Nanobody design against the helix-turn-helix domain of Mnd1

A tryptophan on a β-strand is the most distinctive residue of the site considered here, which belongs to a mammalian Mnd1 helix-turn-helix (HTH) domain-containing protein. Around it lie hydrophobic, aromatic and charged side chains from neighbouring strands, loops and helices. The binder is a nanobody of 124 residues.

Target sequence: MSKKKGLSAEEKRTRMMEIFFETKDVFQLKDLEKIAPKEKGITSMSVKEVLQSLVDDGMVDCERIGTSNYYWAFPSKALHTRKRKLEALESQLSEGSQKHASLQKSIEKAKIGRCETAKQIK

Starting nanobody: QVQLVESGGGLVQAGGSLKVSCAASGRTVSDYIMAWFRQAPGKEREFVSGILRGGSTEYADSVKGRFTISRDNTKNTVSLQMDSLKPEDTAVYYCAAGEFNSKLLFFMPLYQYWGQGTQVTVSS

All structures, and the effect of every sequence change, are inferred by computation rather than measured. Residues are numbered sequentially along each chain, not by an antibody scheme. Each step makes one or two replacements in the best design so far, called the parent, and is judged against it. The first parent is the starting nanobody, which cannot be placed reliably on the target.

1. P109I and L110R alter adjacent positions in CDR3, the nanobody's third binding loop. Neither Pro109 nor Leu110 has known contacts, since the parent's placement is uncertain. Predicted affinity for the target after these replacements is reduced. The variant also lacks a reliable binding mode, so no contact explains the decline. The starting design remains the parent.

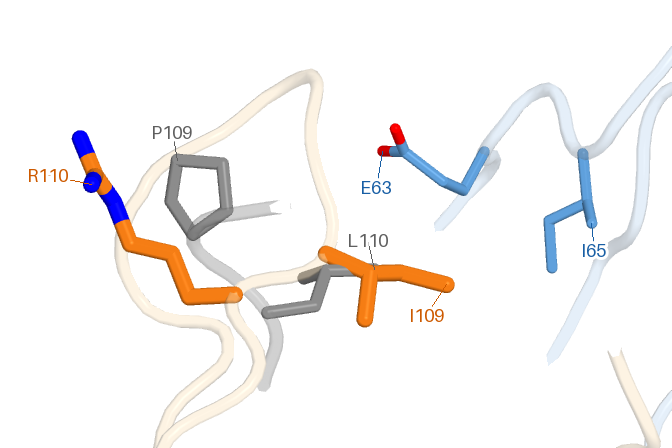
P109I and L110R near target Glu63 and Ile65, with the old binder overlaid on the new pose; old side chains are gray, new ones orange and target residues blue. Each close-up shows one of several predicted models, with close polar atoms joined by dashes; a bond that most other predictions lack is treated as absent in the text.

2. S102A removes a hydroxyl from CDR3 and F107Y adds one, again at positions without established partners. With this pair, modelled binding comes out about equal to the parent's. Contacts can now be assigned, with Ala102 against target Val26 and Tyr107 against target Glu63, Ile65 and Trp72, but they bring no clear advantage and the pair is not kept.

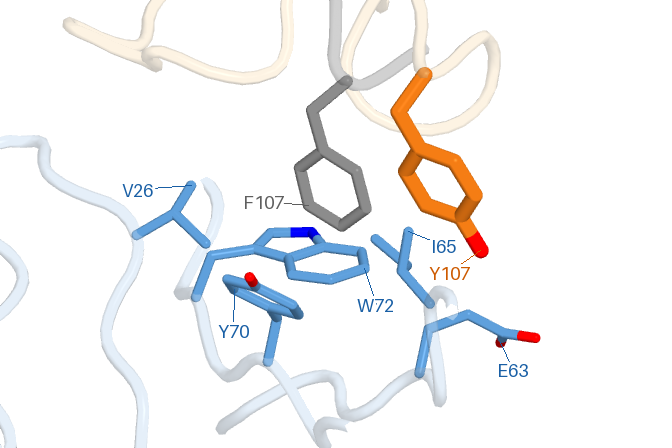
F107Y with target Val26, Glu63, Ile65, Tyr70 and Trp72.

3. P109L and L110Y put an aliphatic and an aromatic side chain in place of the nanobody's Pro109 and Leu110, whose partners are still undefined. In this variant, the predicted association with the target is weaker than in the parent. No dependable pose emerges to show why, and the variant is set aside.

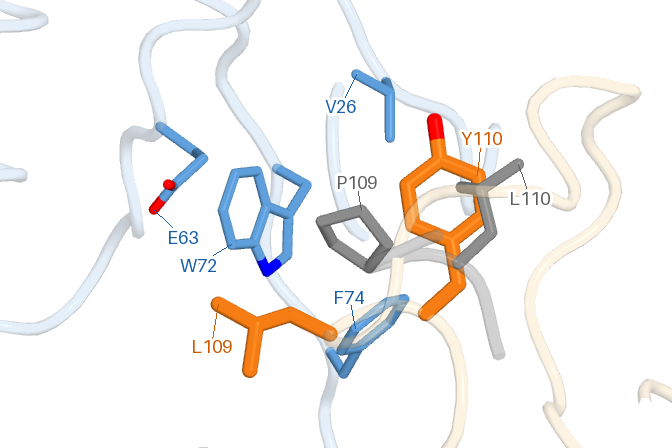
P109L and L110Y beside target Val26, Glu63, Trp72 and Phe74.

4. S102D and P109V bring an acid and a branched hydrophobic residue into CDR3, replacing a serine and a proline with no assignable contacts. When they are introduced, the complex is predicted to be weaker. Its geometry stays unresolved, neither replacement can be singled out, and the parent stands.

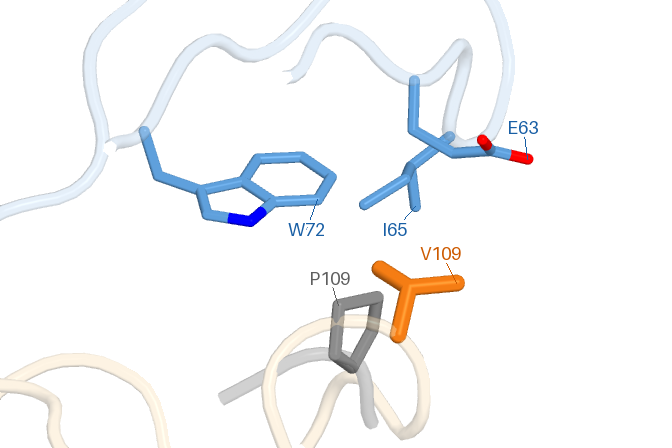
P109V near target Glu63, Ile65 and Trp72.

5. S102T and P109S give the same two unplaced residues small hydroxyl-bearing side chains. They leave the nanobody a stronger predicted binder, and the variant becomes the parent. Thr102 rests against target Val26, while Ser109 hydrogen-bonds to target Glu63 and lies against Trp72. Threonine's methyl group plausibly suits the valine, and serine offers the carboxylate a donor that proline lacks, although the gain cannot be divided between them.

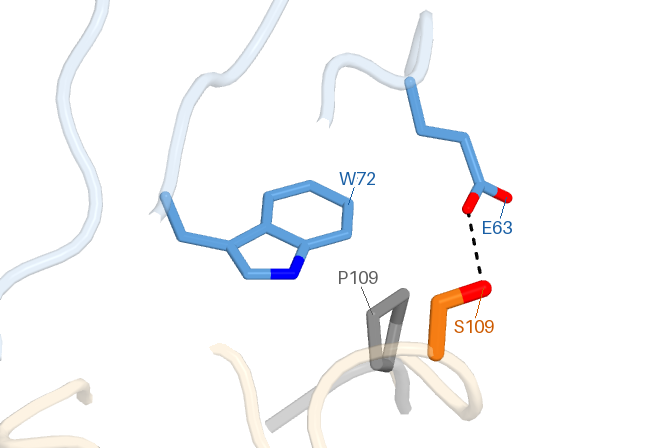
P109S with target Glu63 and Trp72.

6. T102Y and S109I enlarge both new residues, the threonine that touches target Val26 and the serine that meets target Glu63 and Trp72. The variant's computed affinity is far lower than the parent's, and it is discarded. The nanobody no longer has a well-defined position. Isoleucine cannot hydrogen-bond to Glu63, and tyrosine may be too bulky beside Val26; either could be responsible.

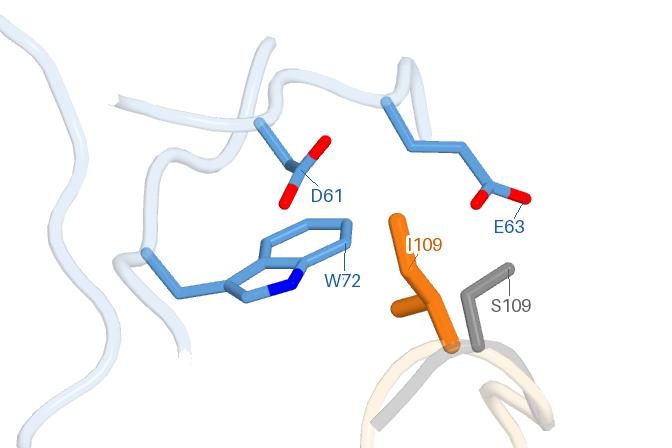
S109I overlaid on the earlier design's pose, with target Asp61, Glu63 and Trp72.

7. S109D alone substitutes a carboxylate for the serine hydroxyl, which bonds to target Glu63 alongside Trp72. Predicted affinity after this replacement is sharply reduced, and no reliable pose survives. The likely cause is that a donor has given way to a negative charge facing Glu63, with target Asp61 also nearby. Ser109 is retained.

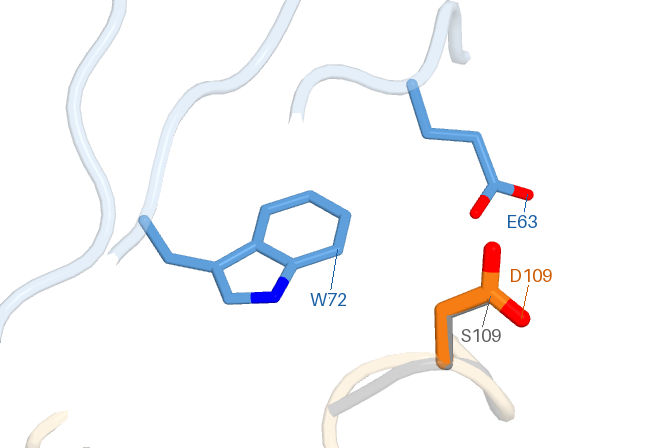
S109D overlaid on the earlier design's pose, with target Glu63 and Trp72.

8. F107I replaces a CDR3 ring that lies against target Glu63, Ile65 and Trp72 with a smaller, branched side chain. With it, modelled binding comes out much stronger, and the variant becomes the parent. Ile107 keeps Ile65 and Trp72 but exchanges Glu63 for Tyr70. The rest of the loop adjusts: Thr102 takes over from Asn101 in hydrogen-bonding to target Asp25, and Leu104 gains a contact with target Val26 as Phe100 loses one. Isoleucine probably fits this hydrophobic strand surface more closely, letting its neighbours settle.

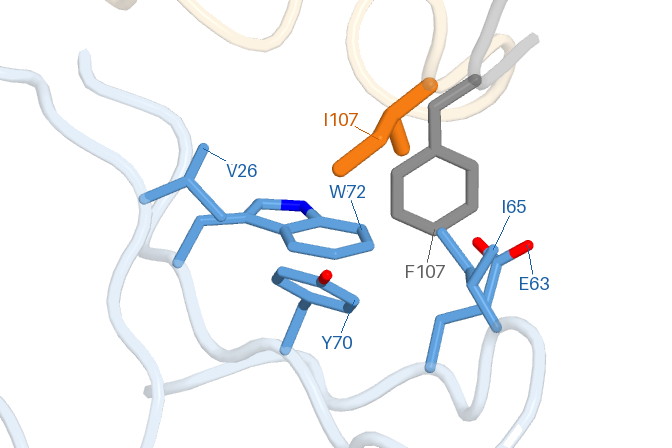
F107I among target Val26, Glu63, Ile65, Tyr70 and Trp72.

9. L104I and L110W change two nanobody leucines, the first touching target Val26 and Tyr70 and the second Val26 and Trp72. In this variant, the predicted association is far weaker than in the parent, and the placement becomes uncertain. An indole may be too large for the space between Val26 and Trp72, though the altered branching at 104 could also contribute. Neither replacement is kept.

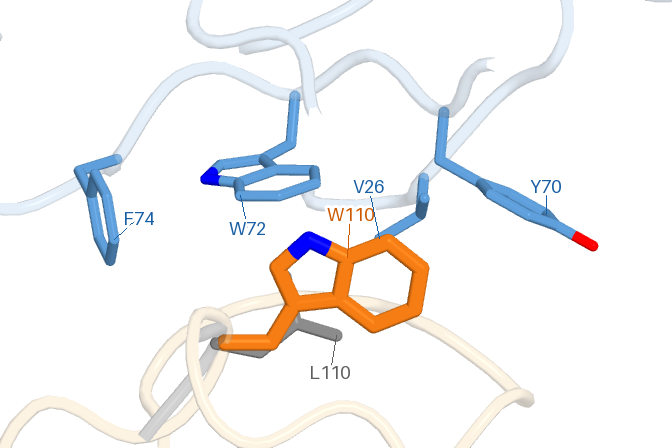
L110W overlaid on the earlier design's pose, with target Val26, Tyr70, Trp72 and Phe74.

10. F100Y adds a hydroxyl to the nanobody ring that contacts target Lys24, Trp72, Ala73, Phe74 and Pro75, while S109T adds a methyl group to the serine at target Glu63 and Trp72. When both are introduced, the modelled complex is much weaker and its geometry unreliable. The hydroxyl might lack a partner, or the methyl might misalign the bond to Glu63, but this step cannot distinguish the two. The parent is unchanged.

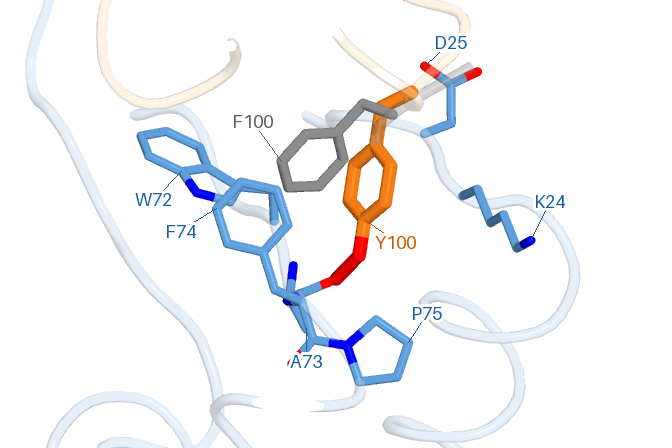
F100Y with target Lys24, Asp25, Trp72, Ala73, Phe74 and Pro75.

11. N101L replaces a polar CDR3 residue whose backbone hydrogen-bonds to the backbone of target Lys24. It leaves the nanobody a much weaker predicted binder and is rejected. The backbone bond persists and Leu101 adds packing against Lys24, but nanobody Ile107 loses touch with target Trp72. These shifts hardly account for so large a decline; the asparagine side chain may help to hold the loop in shape.

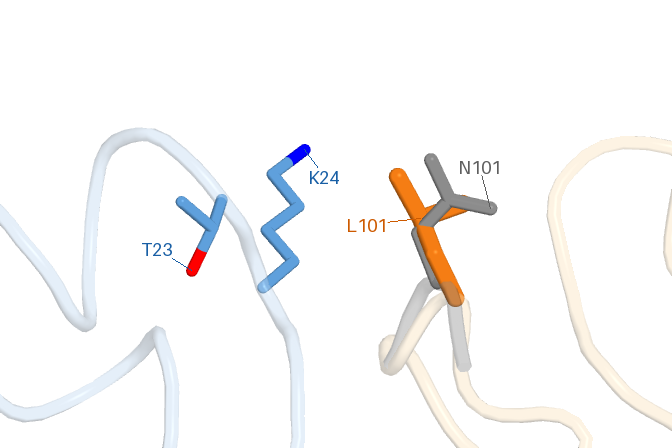
N101L beside target Thr23 and Lys24.

12. S109R places a long, basic side chain where the nanobody's serine meets target Glu63 and Trp72. The variant's computed affinity is similar to the parent's, so serine stays. Arg109 forms salt bridges with target Asp61 and Glu63 and still lies against Trp72. The position evidently has room for a flexible donor, but the cost of desolvating and ordering arginine may cancel the benefit of its charge.

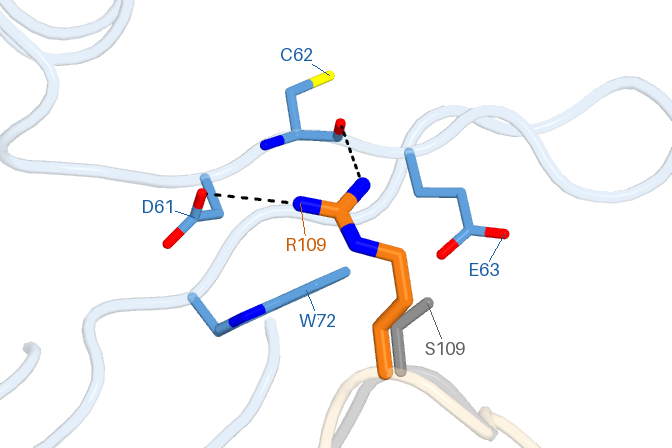
S109R with target Asp61, Cys62, Glu63 and Trp72.

13. L52D changes a CDR2 leucine with no persistent target contact, and L104R changes the CDR3 leucine against target Val26 and Tyr70. Predicted affinity after these replacements is improved, and both pass into the new parent. Arg104 preserves the leucine's packing while adding a hydrogen bond to the Val26 backbone and a salt bridge with target Asp31. Nanobody Phe106 gains contact with target Tyr70, and Glu99 loses contact with target Pro75. Because Asp52 has no lasting partner on the target, arginine is the likelier source of the gain, but it is not tested alone.

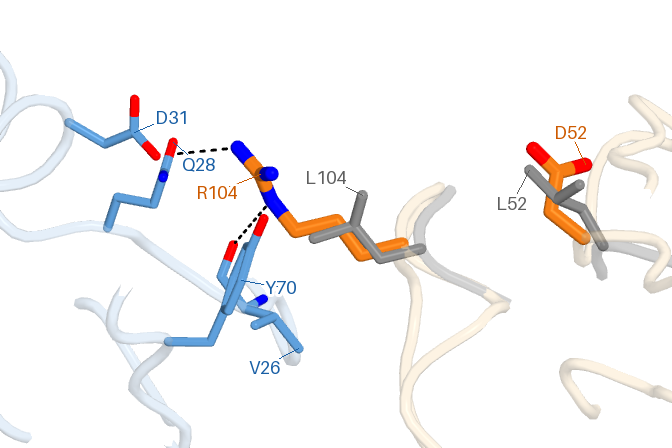
L104R and L52D, with target Val26, Gln28, Asp31 and Tyr70.

14. R104I replaces the arginine that engages target Val26, Tyr70 and Asp31, and L110S shortens the leucine on target Val26 and Trp72. With this pair, modelled binding comes out far weaker, and the parent is retained. Ile104 still touches Val26 and Tyr70 but makes neither the hydrogen bond nor the salt bridge, and Ser110 has no stable partner. Nanobody Phe100 trades target Pro75 for Lys24, and nanobody Arg53 moves away from the like charge of Lys24. The lost polar bonds and lost hydrophobic packing probably both matter.

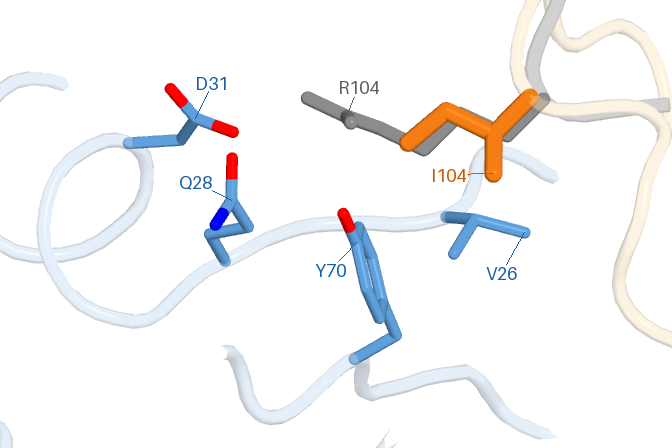
R104I with target Val26, Gln28, Asp31 and Tyr70.

15. I107F and L110F put rings in place of the nanobody's isoleucine on target Ile65, Tyr70 and Trp72 and its leucine on Val26 and Trp72. In this variant, the predicted association is much weaker than in the parent, with no trustworthy pose. The first replacement reverses step 8 and is therefore suspect, and a second ring may add crowding around Trp72. Both are dropped.

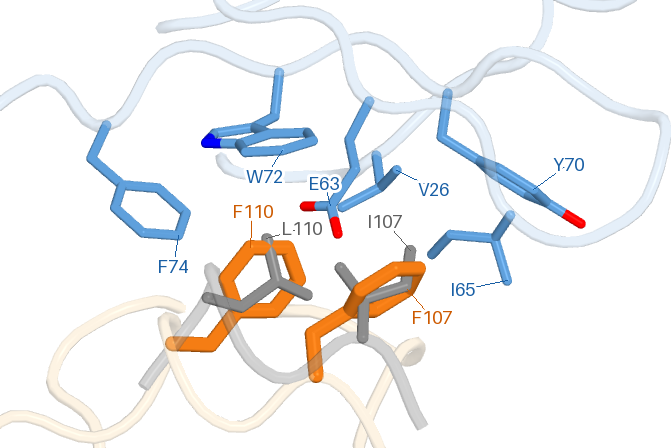
I107F and L110F overlaid on the earlier design's pose, with target Val26, Glu63, Ile65, Tyr70, Trp72 and Phe74.

16. N101Y replaces the asparagine whose backbone bonds to target Lys24, and L110F again replaces the leucine on target Val26 and Trp72. When they are introduced, the complex is predicted to be far weaker, and neither is adopted. Phe110 keeps the leucine's partners and reaches target Phe74, but Tyr101 loses the backbone bond and the nanobody shifts. Its Phe100 leaves target Trp72 and Ala73, and its Arg53 leaves Lys24. New contacts, from nanobody Thr102, Arg104 and Ile107 to target Phe74, Asp25 and Val26 respectively, apparently fail to compensate for the displaced loop.

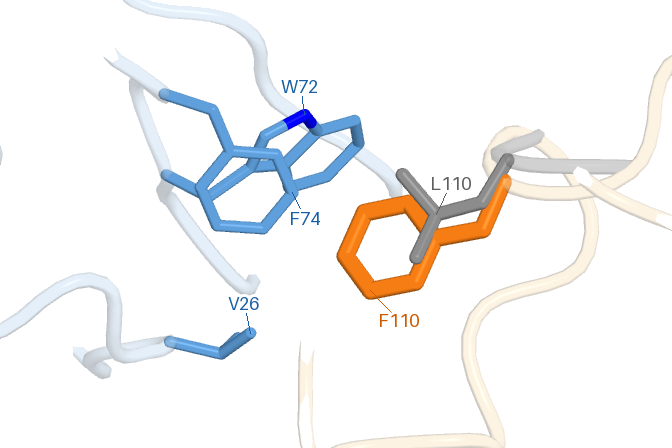
L110F with target Val26, Trp72 and Phe74, the old binder overlaid on the new pose.

17. I107L rearranges the branching of the nanobody residue on target Ile65, Tyr70 and Trp72, and L110Q puts an amide in place of the leucine on Val26 and Trp72. The pair leaves the nanobody a far weaker predicted binder, without a definite position, and is not kept. Glutamine seems poorly matched to such nonpolar partners, although a need for isoleucine's particular shape at 107 is also possible.

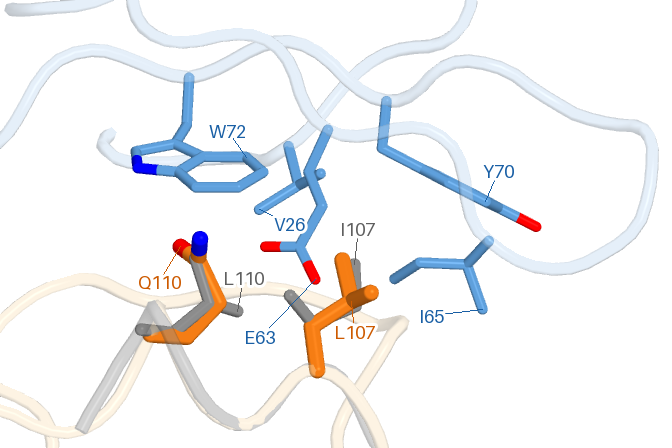
I107L and L110Q overlaid on the earlier design's pose, with target Val26, Glu63, Ile65, Tyr70 and Trp72.

The best design overall is that of step 13, which carries L52D, S102T, L104R, F107I and P109S. It is predicted to bind far more strongly than the starting nanobody, through a confidently modelled interface.

Final nanobody: QVQLVESGGGLVQAGGSLKVSCAASGRTVSDYIMAWFRQAPGKEREFVSGIDRGGSTEYADSVKGRFTISRDNTKNTVSLQMDSLKPEDTAVYYCAAGEFNTKRLFIMSLYQYWGQGTQVTVSS

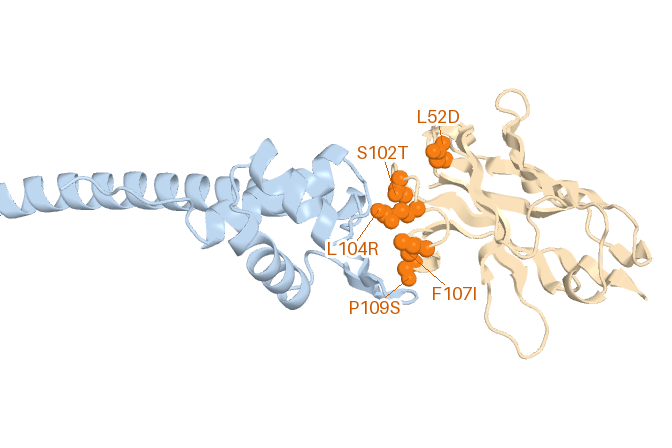
The whole final complex, with the target pale blue, the binder pale orange and the side chains that differ from the start shown as orange spheres.

For this target, the predictions favor a CDR3 that covers Trp72 and its hydrophobic neighbours. Isoleucine is preferred to phenylalanine at nanobody position 107, against target Ile65, Tyr70 and Trp72. Leu110 bridges target Val26 and Trp72, Phe100 spans target Trp72 to Pro75, Phe106 covers target Ile65 and Tyr70, and Gln112 touches target Phe74.

Around this core, they favor side chains that donate hydrogen bonds to the target's acids: a small threonine at 102 for Asp25, a long, basic arginine at 104 for Asp31 and the Val26 backbone, and serine at 109 for Glu63, where arginine does about as well. Asparagine is favored at 101, where the backbone pairs with target Lys24.

The clearest things to avoid are an acid at 109, leucine at 101 and phenylalanine at 107, each supported by a single replacement. Hydrophobic replacements at 109, and aromatic, polar or charged ones at 110, are also best avoided, with the caution that they appear only in paired changes.